# Fitting a minibinder to the surface of SufU

Our subject is one face of SufU, the zinc-dependent sulfurtransferase of Bacillus subtilis. There, a helix offers hydrophobic side chains flanked by positive charges, beside loops carrying cysteines and glycines. A 94-residue helical minibinder was modelled across this surface.

The target sequence: MSFNANLDTLYRQVIMDHYKNPRNKGVLNDSIVVDMNNPTCGDRIRLTMKLDGDIVEDAKFEGEGCSISMASASMMTQAIKGKDIETALSMSKIFSDMMQGKEYDDSIDLGDIEALQGVSKFPARIKCATLSWKALEKGVAKEEGGN

The starting binder: SEKRRRYREAYEKYRDEFYRYARRIERGLVSFSRFRKAVLRIVDAKGDKEAKDIIYEMLFDFEQYYMEYLEETGRKGLSAREILDLLEEFIDSL

In silico complex, binder last:
């Protein structure tokens, strides 16, 4: 068996950990609020974020959905916290490439998010994995003119 | 396999309760998320933390099988009974 089979086992454990023990679960007060759903499978999330200038100071999520969507939200909030907005959006672009099965820029440390790379093999699950990232993009867009 | 034995053992402890749940709910489709919550609530009510952890793991693995089944068959969803029947097929396939 190739080294990919060993990586699949490790990645499964990482995804399961984020699903079972989600990081940053909750709701922030006085924050940017984004609600997103995936009508095909019924996933829904609420992302709440606080920005300090161009820095993602804090991010939390609530929601209900498939294990992949919940794990992805946990991984995303963990990765973007403390990053500037430009870096967070770059992570979103890299993740989109990963889900399409494309080569992606590995110079940015994605942390646990790399465990989701195998989702690209299952088109029905790609939307689950991307839901939280779409919420991030929408939340940033809400603040573009706001200050 | 070890995974099959662990899943089968935990599942069989509560199989009758799971099918009783399926009989009690109204006919119609149920989301996987609602199904998972109901199944885990049944085990949680018994205070069996070890079985709950194993069933969490089992349902995580099964979710992929379930989603592929819906895609392949064109189904928009399944009843709770149908999901349990499919879960048994999944466990047997391990």
């Amino acid at each position: 068996m190739s080294f990919n089979a060993n990586l699949d086992t490790l990645y499964r454990q990482v995804i399961m950990d984020h699903y079972k023990n989600p990081r940053n679960k909750g709701v922030l007060n006085d924050s940017i609020v984004v609600d997103m759903n995936n009508p095909t499978c019924g996933d829904r999330i609420r992302l709440t974020m606080k920005l300090d200038g161009d820095i993602v100071e804090d991010a939390k999520f609530e929601g209900e959905g498939c294990s992949i969507s919940m794990a992805s939200a946990s991984m995303m909030t963990q990765a973007i916290k403390g990053k500037d907005i430009e870096t967070a959006l770059s992570m979103s672009k890299i993740f989109s490439d990963m889900m399409q099965g494309k080569e992606y820029d590995d110079s940015i440390d994605l942390g646990d998010i790399e465990a989701l790379q195998g989702v690209s093999k299952f088109p029905a699950r790609i939307k689950c994995a991307t839901l939280s990232w779409k919420a991030l993009e929408k939340g940033v867009a809400k603040e573009e003119g706001g200050n | 396999s070890e995974k099959r034995r662990r899943y089968r053992e935990a599942y069989e402890k509560y199989r009758d309760e799971f099918y009783r749940y399926a009989r009690r709910i109204e006919r119609g489709l149920v989301s996987f998320s609602r199904f998972r919550k109901a199944v885990l609530r049944i085990v949680d009510a018994k205070g069996d933390k070890e079985a709950k952890d194993i069933i969490y793991e089992m349902l995580f693995d099964f979710e992929q099988y379930y989603m592929e089944y819906l895609e392949e068959t064109g189904r928009k969803g399944l009843s709770a009974r149908e999901i349990l029947d499919l879960l048994e097929e999944f466990i047997d396939s391990l």

All structures here were predicted, and every outcome rested on scoring their interfaces, with nothing measured. A script chose the substitutions, making each variant from the best design so far, the incumbent.

## Around the target's two interface arginines

Let us begin with R36Y+E63H. Binder Arg36 had hydrogen-bonded to target Tyr19 and the Gly65 backbone, while binder Glu63 had bonded to target Ser67 and formed a salt bridge with Arg125. Predicted affinity fell sharply. The variant could not be placed reliably, probably because the two rings could not reproduce that polar network.

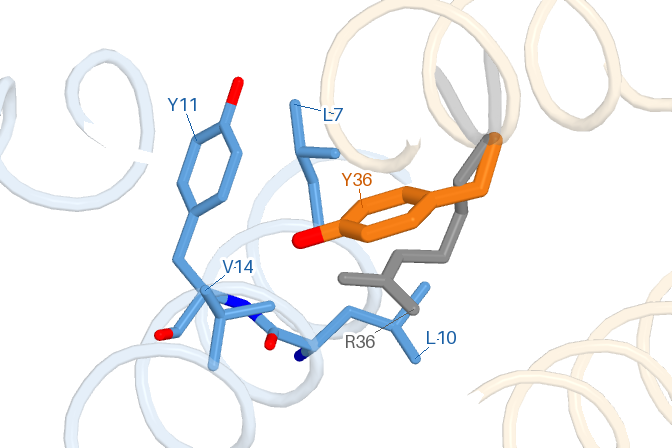
R36Y near target Leu7, Leu10, Tyr11 and Val14, with the old binder overlaid on the new pose (old side chain gray, new orange, target residues blue). In every panel, a dashed line is a polar contact in that particular model; the text follows the consensus of the predictions, so the two can differ.

In K37Y+F60Y+D61Q, binder Lys37 and Asp61 had paired with target Glu64 and Arg12, respectively, and binder Phe60 had rested against target Ile15, Met16 and Ser67. The result was a large predicted loss. No dependable complex emerged, perhaps because two salt bridges went just as a hydroxyl entered a mostly hydrophobic site.

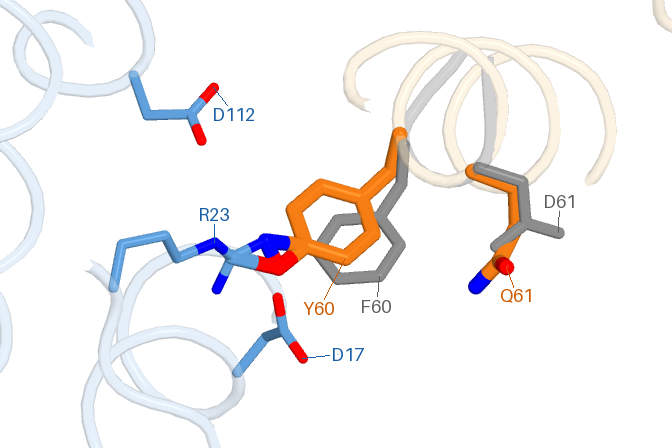
F60Y and D61Q near target Asp17, Arg23 and Asp112, with the old binder overlaid on the new pose.

Next came E12R+S31F+Q64N. Of these binder residues, only Gln64 had steady partners, target Phe122 and Arg125. Predicted affinity rose slightly, giving us a new incumbent. Binder Asn64 kept the contact with target Phe122, and binder Phe31 reached target Cys41 and Gly42. That extra loop coverage may have helped.

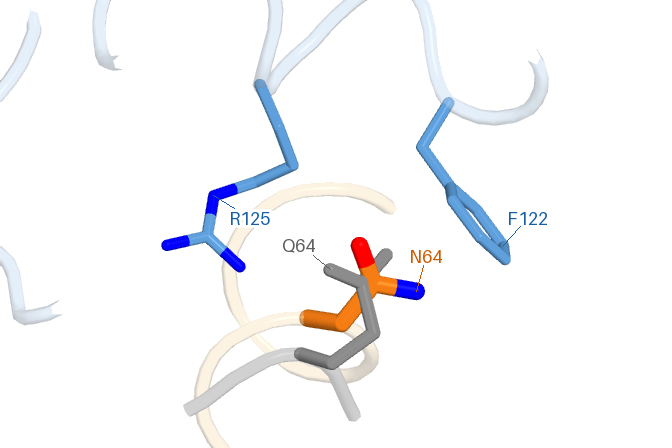
Q64N beside target Phe122 and Arg125.

## The target helix from Arg12 to Lys20

Now consider F31S+Y56F+E71A. Binder Phe31 had covered target Cys41 and Gly42, binder Tyr56 had lain against target Tyr19 and Lys20, and binder Glu71 had grazed target Ala124. This variant was superior by the score and became the incumbent. Ser31 gave up the loop contact, but Phe56 added target Met16. A ring without a hydroxyl plausibly suited that hydrophobic patch, though its contribution was not isolated.

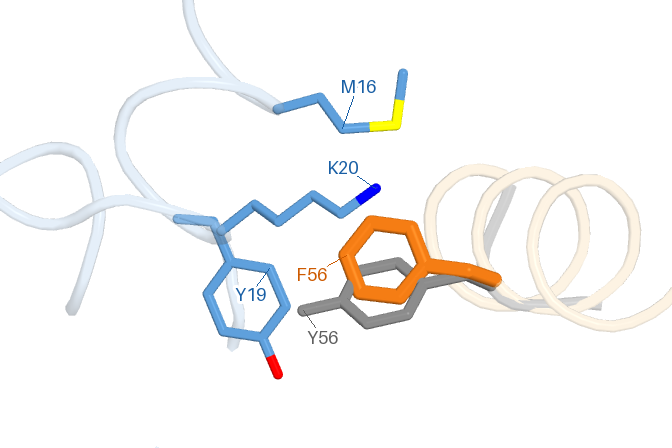
Y56F beside target Met16, Tyr19 and Lys20.

R12E+F56Y+E57D+N64Q revisited that ring. Binder Arg12 had no steady partner, binder Glu57 had paired with the target's own Arg12, and binder Asn64 had touched target Phe122 and Arg125. Predicted affinity decreased. Tyr56 and Gln64 kept their predecessors' partners, while the shorter Asp57 paired with target Lys20 instead. The switched salt bridge or the restored hydroxyl could have been responsible.

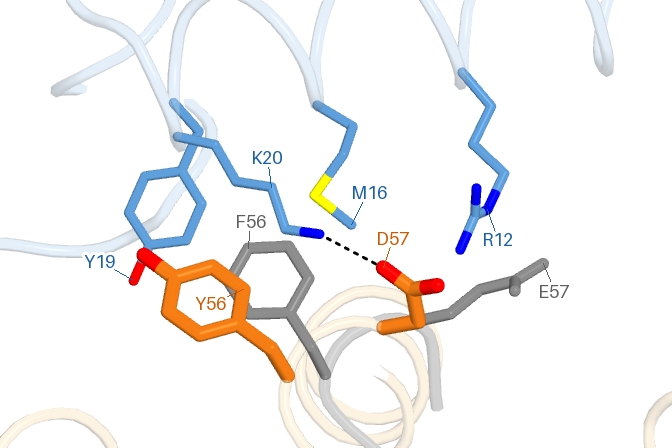
F56Y and E57D with target Arg12, Met16, Tyr19 and Lys20.

For K37M+D53Y+D61Y, binder Lys37 and Asp53 had only brushed target Glu64 and Lys20, whereas binder Asp61 had formed a salt bridge with target Arg12. Predicted affinity dropped steeply. The binder's placement became uncertain, possibly because two acids facing a positively charged helix had gone.

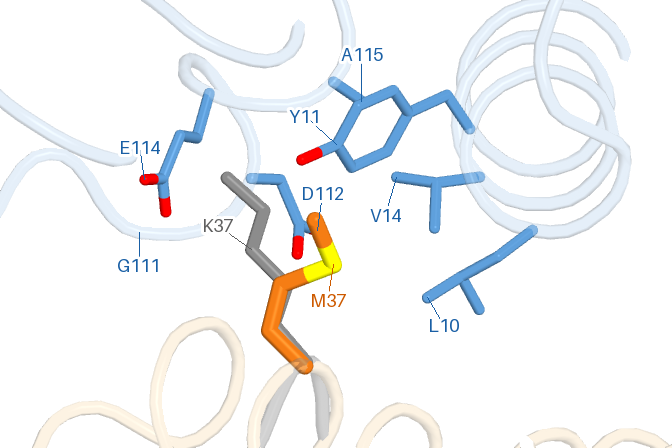
K37M near target Leu10, Tyr11, Val14 and Glu114, with the old binder overlaid on the new pose.

## The target's cysteine loops and the binder's first loop

With K49R+M67F+D85E, only binder Met67 had been in steady contact, against target Cys41 and Arg125. Predicted affinity was essentially unchanged, and the incumbent stayed. Phe67 added target Cys66, but binder Ser33 and Glu57 lost polar bonds to the target, which may have offset any benefit.

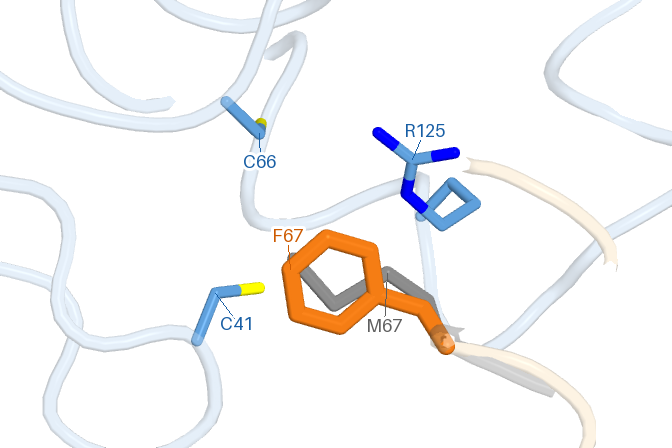
M67F beside target Cys41, Cys66 and Arg125.

K3L+L29P+S31F+M67F replaced the same methionine in different company. Binder Lys3 had sat near target Arg12, while binder Leu29 and Ser31 had no steady partners. A predicted gain followed, and all four substitutions were carried forward. Phe31 covered target Cys41 and Gly42, and Phe67 touched target Cys41, Cys66 and Arg125. Broader packing probably combined with relief of the repulsion between two positive charges.

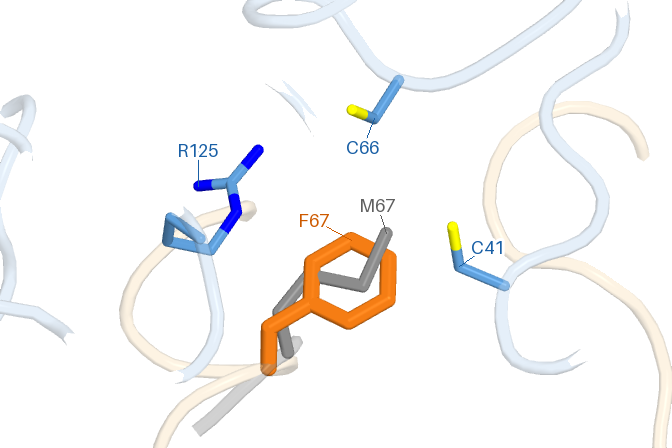
M67F with target Cys41, Cys66 and Arg125.

I25A+E26G changed binder Ile25 and Glu26, where the first helix met the loop, and neither had steadily touched SufU. Predicted affinity increased slightly, making this the incumbent. The new residues also stayed off the target. Binder Phe60 picked up target Arg12, but the contacts offered no direct explanation.

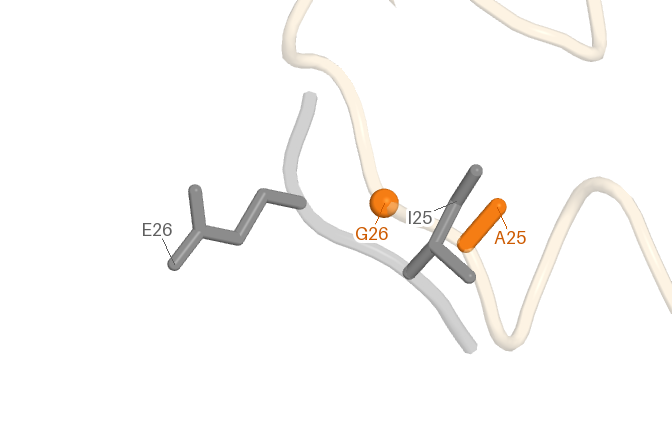
I25A and E26G, with no target residue close enough to draw.

Then came S33N+F67N+E68W. Binder Ser33 had touched target Gly65, binder Phe67 target Cys41 and Arg125, and binder Glu68 target Phe122. The variant was far inferior by the score. The binder shifted: Trp68 met target Phe3, Asn67 kept only target Arg125, and binder Phe31 left its loop contacts. A small polar side chain at 67 and a bulky one at 68 may together have unseated it.

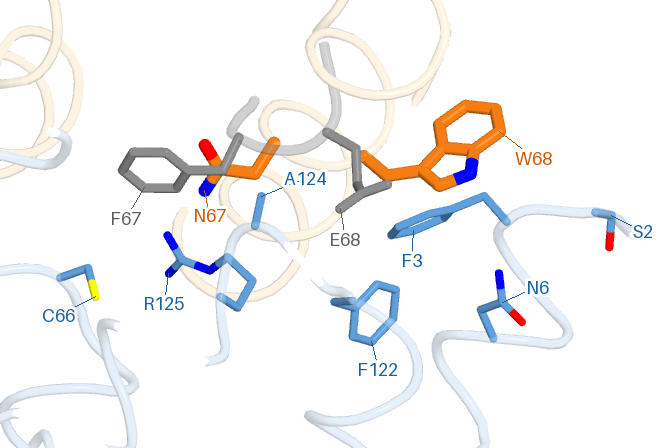
F67N and E68W among target residues including Phe3, Cys66, Phe122 and Arg125.

In R8L+F56Y+F67M, binder Arg8 had no steady partner, while the two phenylalanines had covered the target's Met16 patch and its Cys41 and Arg125. Predicted affinity fell a long way. Met67 kept both partners, but Tyr56 lost target Met16. This again suggested an unwelcome hydroxyl, although the contacts hardly explained so large a loss.

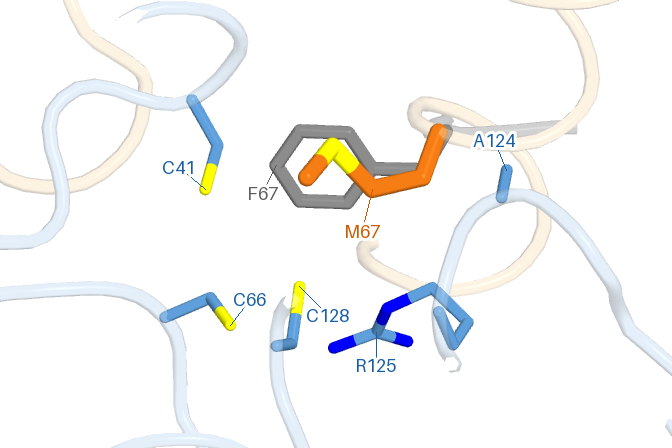
F67M with target Cys41, Cys66, Ala124, Arg125 and Cys128.

Among the binder residues replaced in L3R+R8L+R27E+F31S, only Phe31 had steadily touched the target, at Cys41 and Gly42. The outcome was a predicted loss. The pose moved, Ser31 made no lasting contact, and binder Arg3 sat near target Arg12. Lost packing and renewed repulsion were both plausible causes.

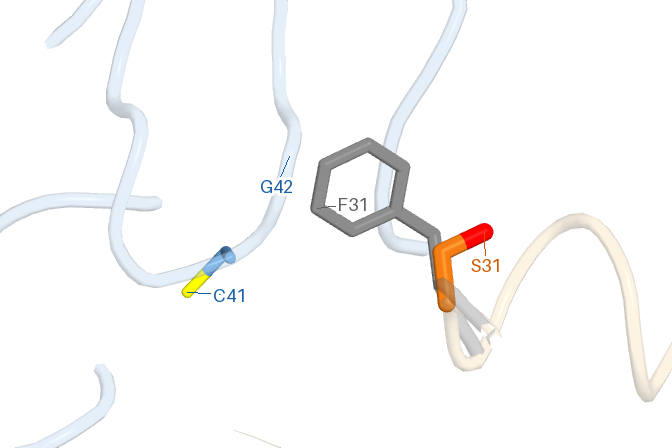
F31S beside target Cys41 and Gly42.

## The hydrophobic patches at target Met16 and Phe122

Take K37N+F60Q+Y65W+E68I. Binder Phe60 had nestled among target Arg12, Ile15, Met16 and Ser67, while binder Lys37, Tyr65 and Glu68 had met target Glu64, Met1 and Phe122, respectively. Predicted affinity decreased drastically. No trustworthy arrangement was found. Exchanging the central ring for a polar amide was a likely contributor, though any of the four could have mattered.

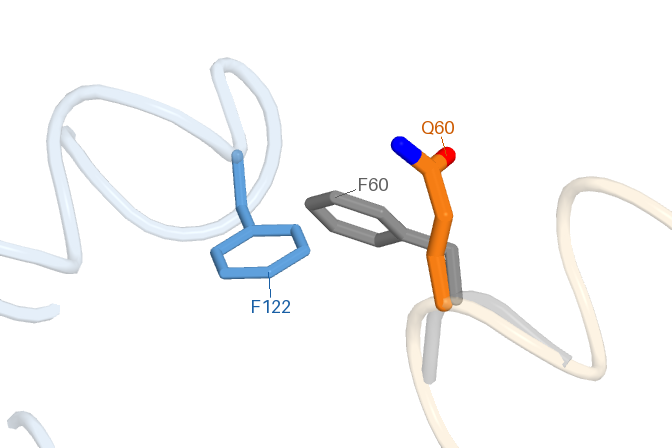
F60Q near target Phe122, with the old binder overlaid on the new pose.

In R36M+F56K+N64K+S93M, binder Arg36 and Phe56 had shared target Tyr19, binder Asn64 had hydrogen-bonded to target Arg125, and binder Ser93 had no steady partner. This brought a large predicted loss. The model could not settle on a placement. Presumably the new lysines were repelled by target Lys20 and Arg125, and methionine could not replace arginine's hydrogen bonds.

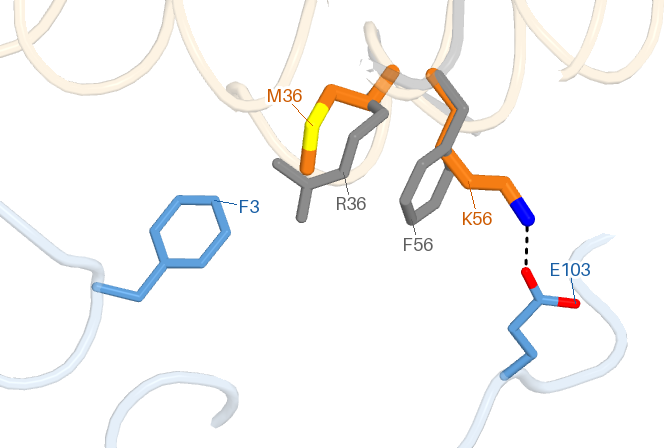
R36M and F56K near target Phe3 and Glu103, with the old binder overlaid on the new pose.

E17R+F56Q changed binder Glu17, which had no steady contact, and Phe56, which had spanned target Met16, Tyr19 and Lys20. Predicted affinity fell. Gln56 retained only target Lys20, and binder Lys37 lost its salt bridge. The simplest reading was that position 56 needed a broad nonpolar face.

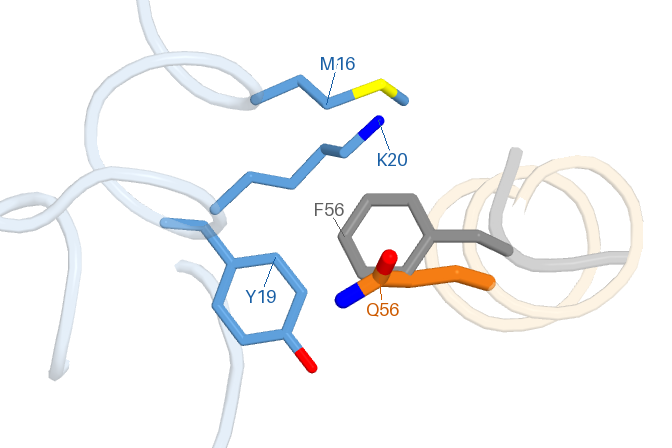
F56Q beside target Met16, Tyr19 and Lys20.

## The edge at target Cys41 and Gly42

L3R+E17L+F31S+R41E replaced binder Phe31, which had lain on this edge, and three residues without steady partners. By the score, the variant was inferior. The edge contact and binder Lys37's salt bridge disappeared, and binder Arg3 again approached target Arg12. Repulsion may have compounded the thinner packing.

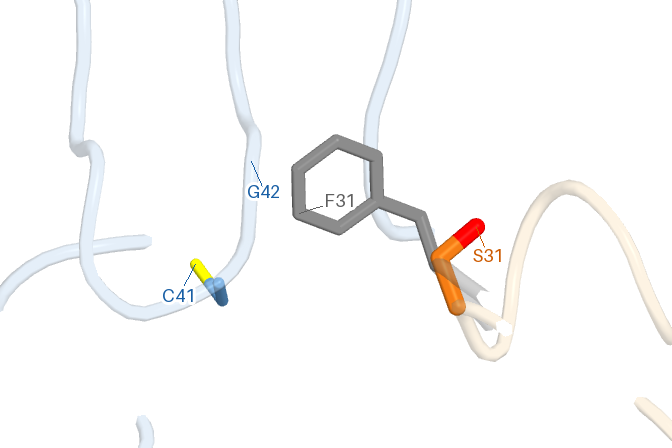
F31S with target Cys41 and Gly42.

In F31S+V39M+A71E, the same ring was replaced along with binder Val39, which had no steady partner, and Ala71, which had skimmed target Ala124. Predicted affinity decreased. Glu71 pressed against Ala124, while Ser31 left the edge uncovered. Losing the ring probably cost something, although F31S had earlier been part of a gain, so other substitutions could apparently outweigh it.

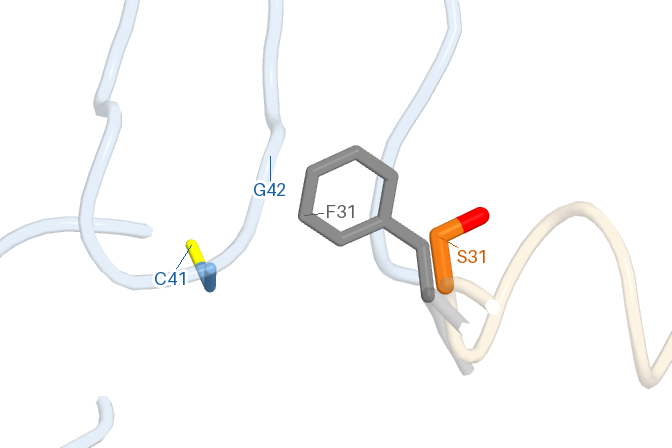
F31S next to target Cys41 and Gly42.

## The whole interface

The best design was the incumbent established by I25A+E26G, with predicted affinity far above the start. Altogether it carried K3L+E12R+I25A+E26G+L29P+S31F+Y56F+Q64N+M67F+E71A.

Its sequence: SELRRRYREAYRKYRDEFYRYARRAGRGPVFFSRFRKAVLRIVDAKGDKEAKDIIFEMLFDFENYYFEYLAETGRKGLSAREILDLLEEFIDSL

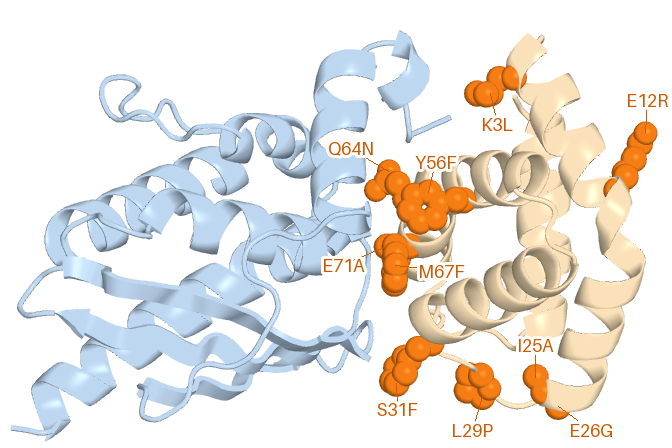
The final complex, with the target pale blue, the binder pale orange and side chains differing from the start as orange spheres.

So what did this target want? Substitutions always came in groups, so preferences at single positions remained inferences. The predictions favored a hydrophobic center, with binder Phe56 and Phe60 covering target Ile15, Met16 and Tyr19. They also leaned toward binder Phe31 over target Cys41 and Gly42, and a large nonpolar residue at binder position 67.

Around that center, they favored matched polar partners: binder Arg36 with target Tyr19 and Gly65, binder Lys37 with target Glu64, binder Asp61 with target Arg12, and binder Glu63 and Asn64 with target Arg125. They disfavored dismantling that network, adding polar groups at binder positions 56 or 60, even a tyrosine hydroxyl, and bringing positive charge near the target's Arg12, Lys20 or Arg125.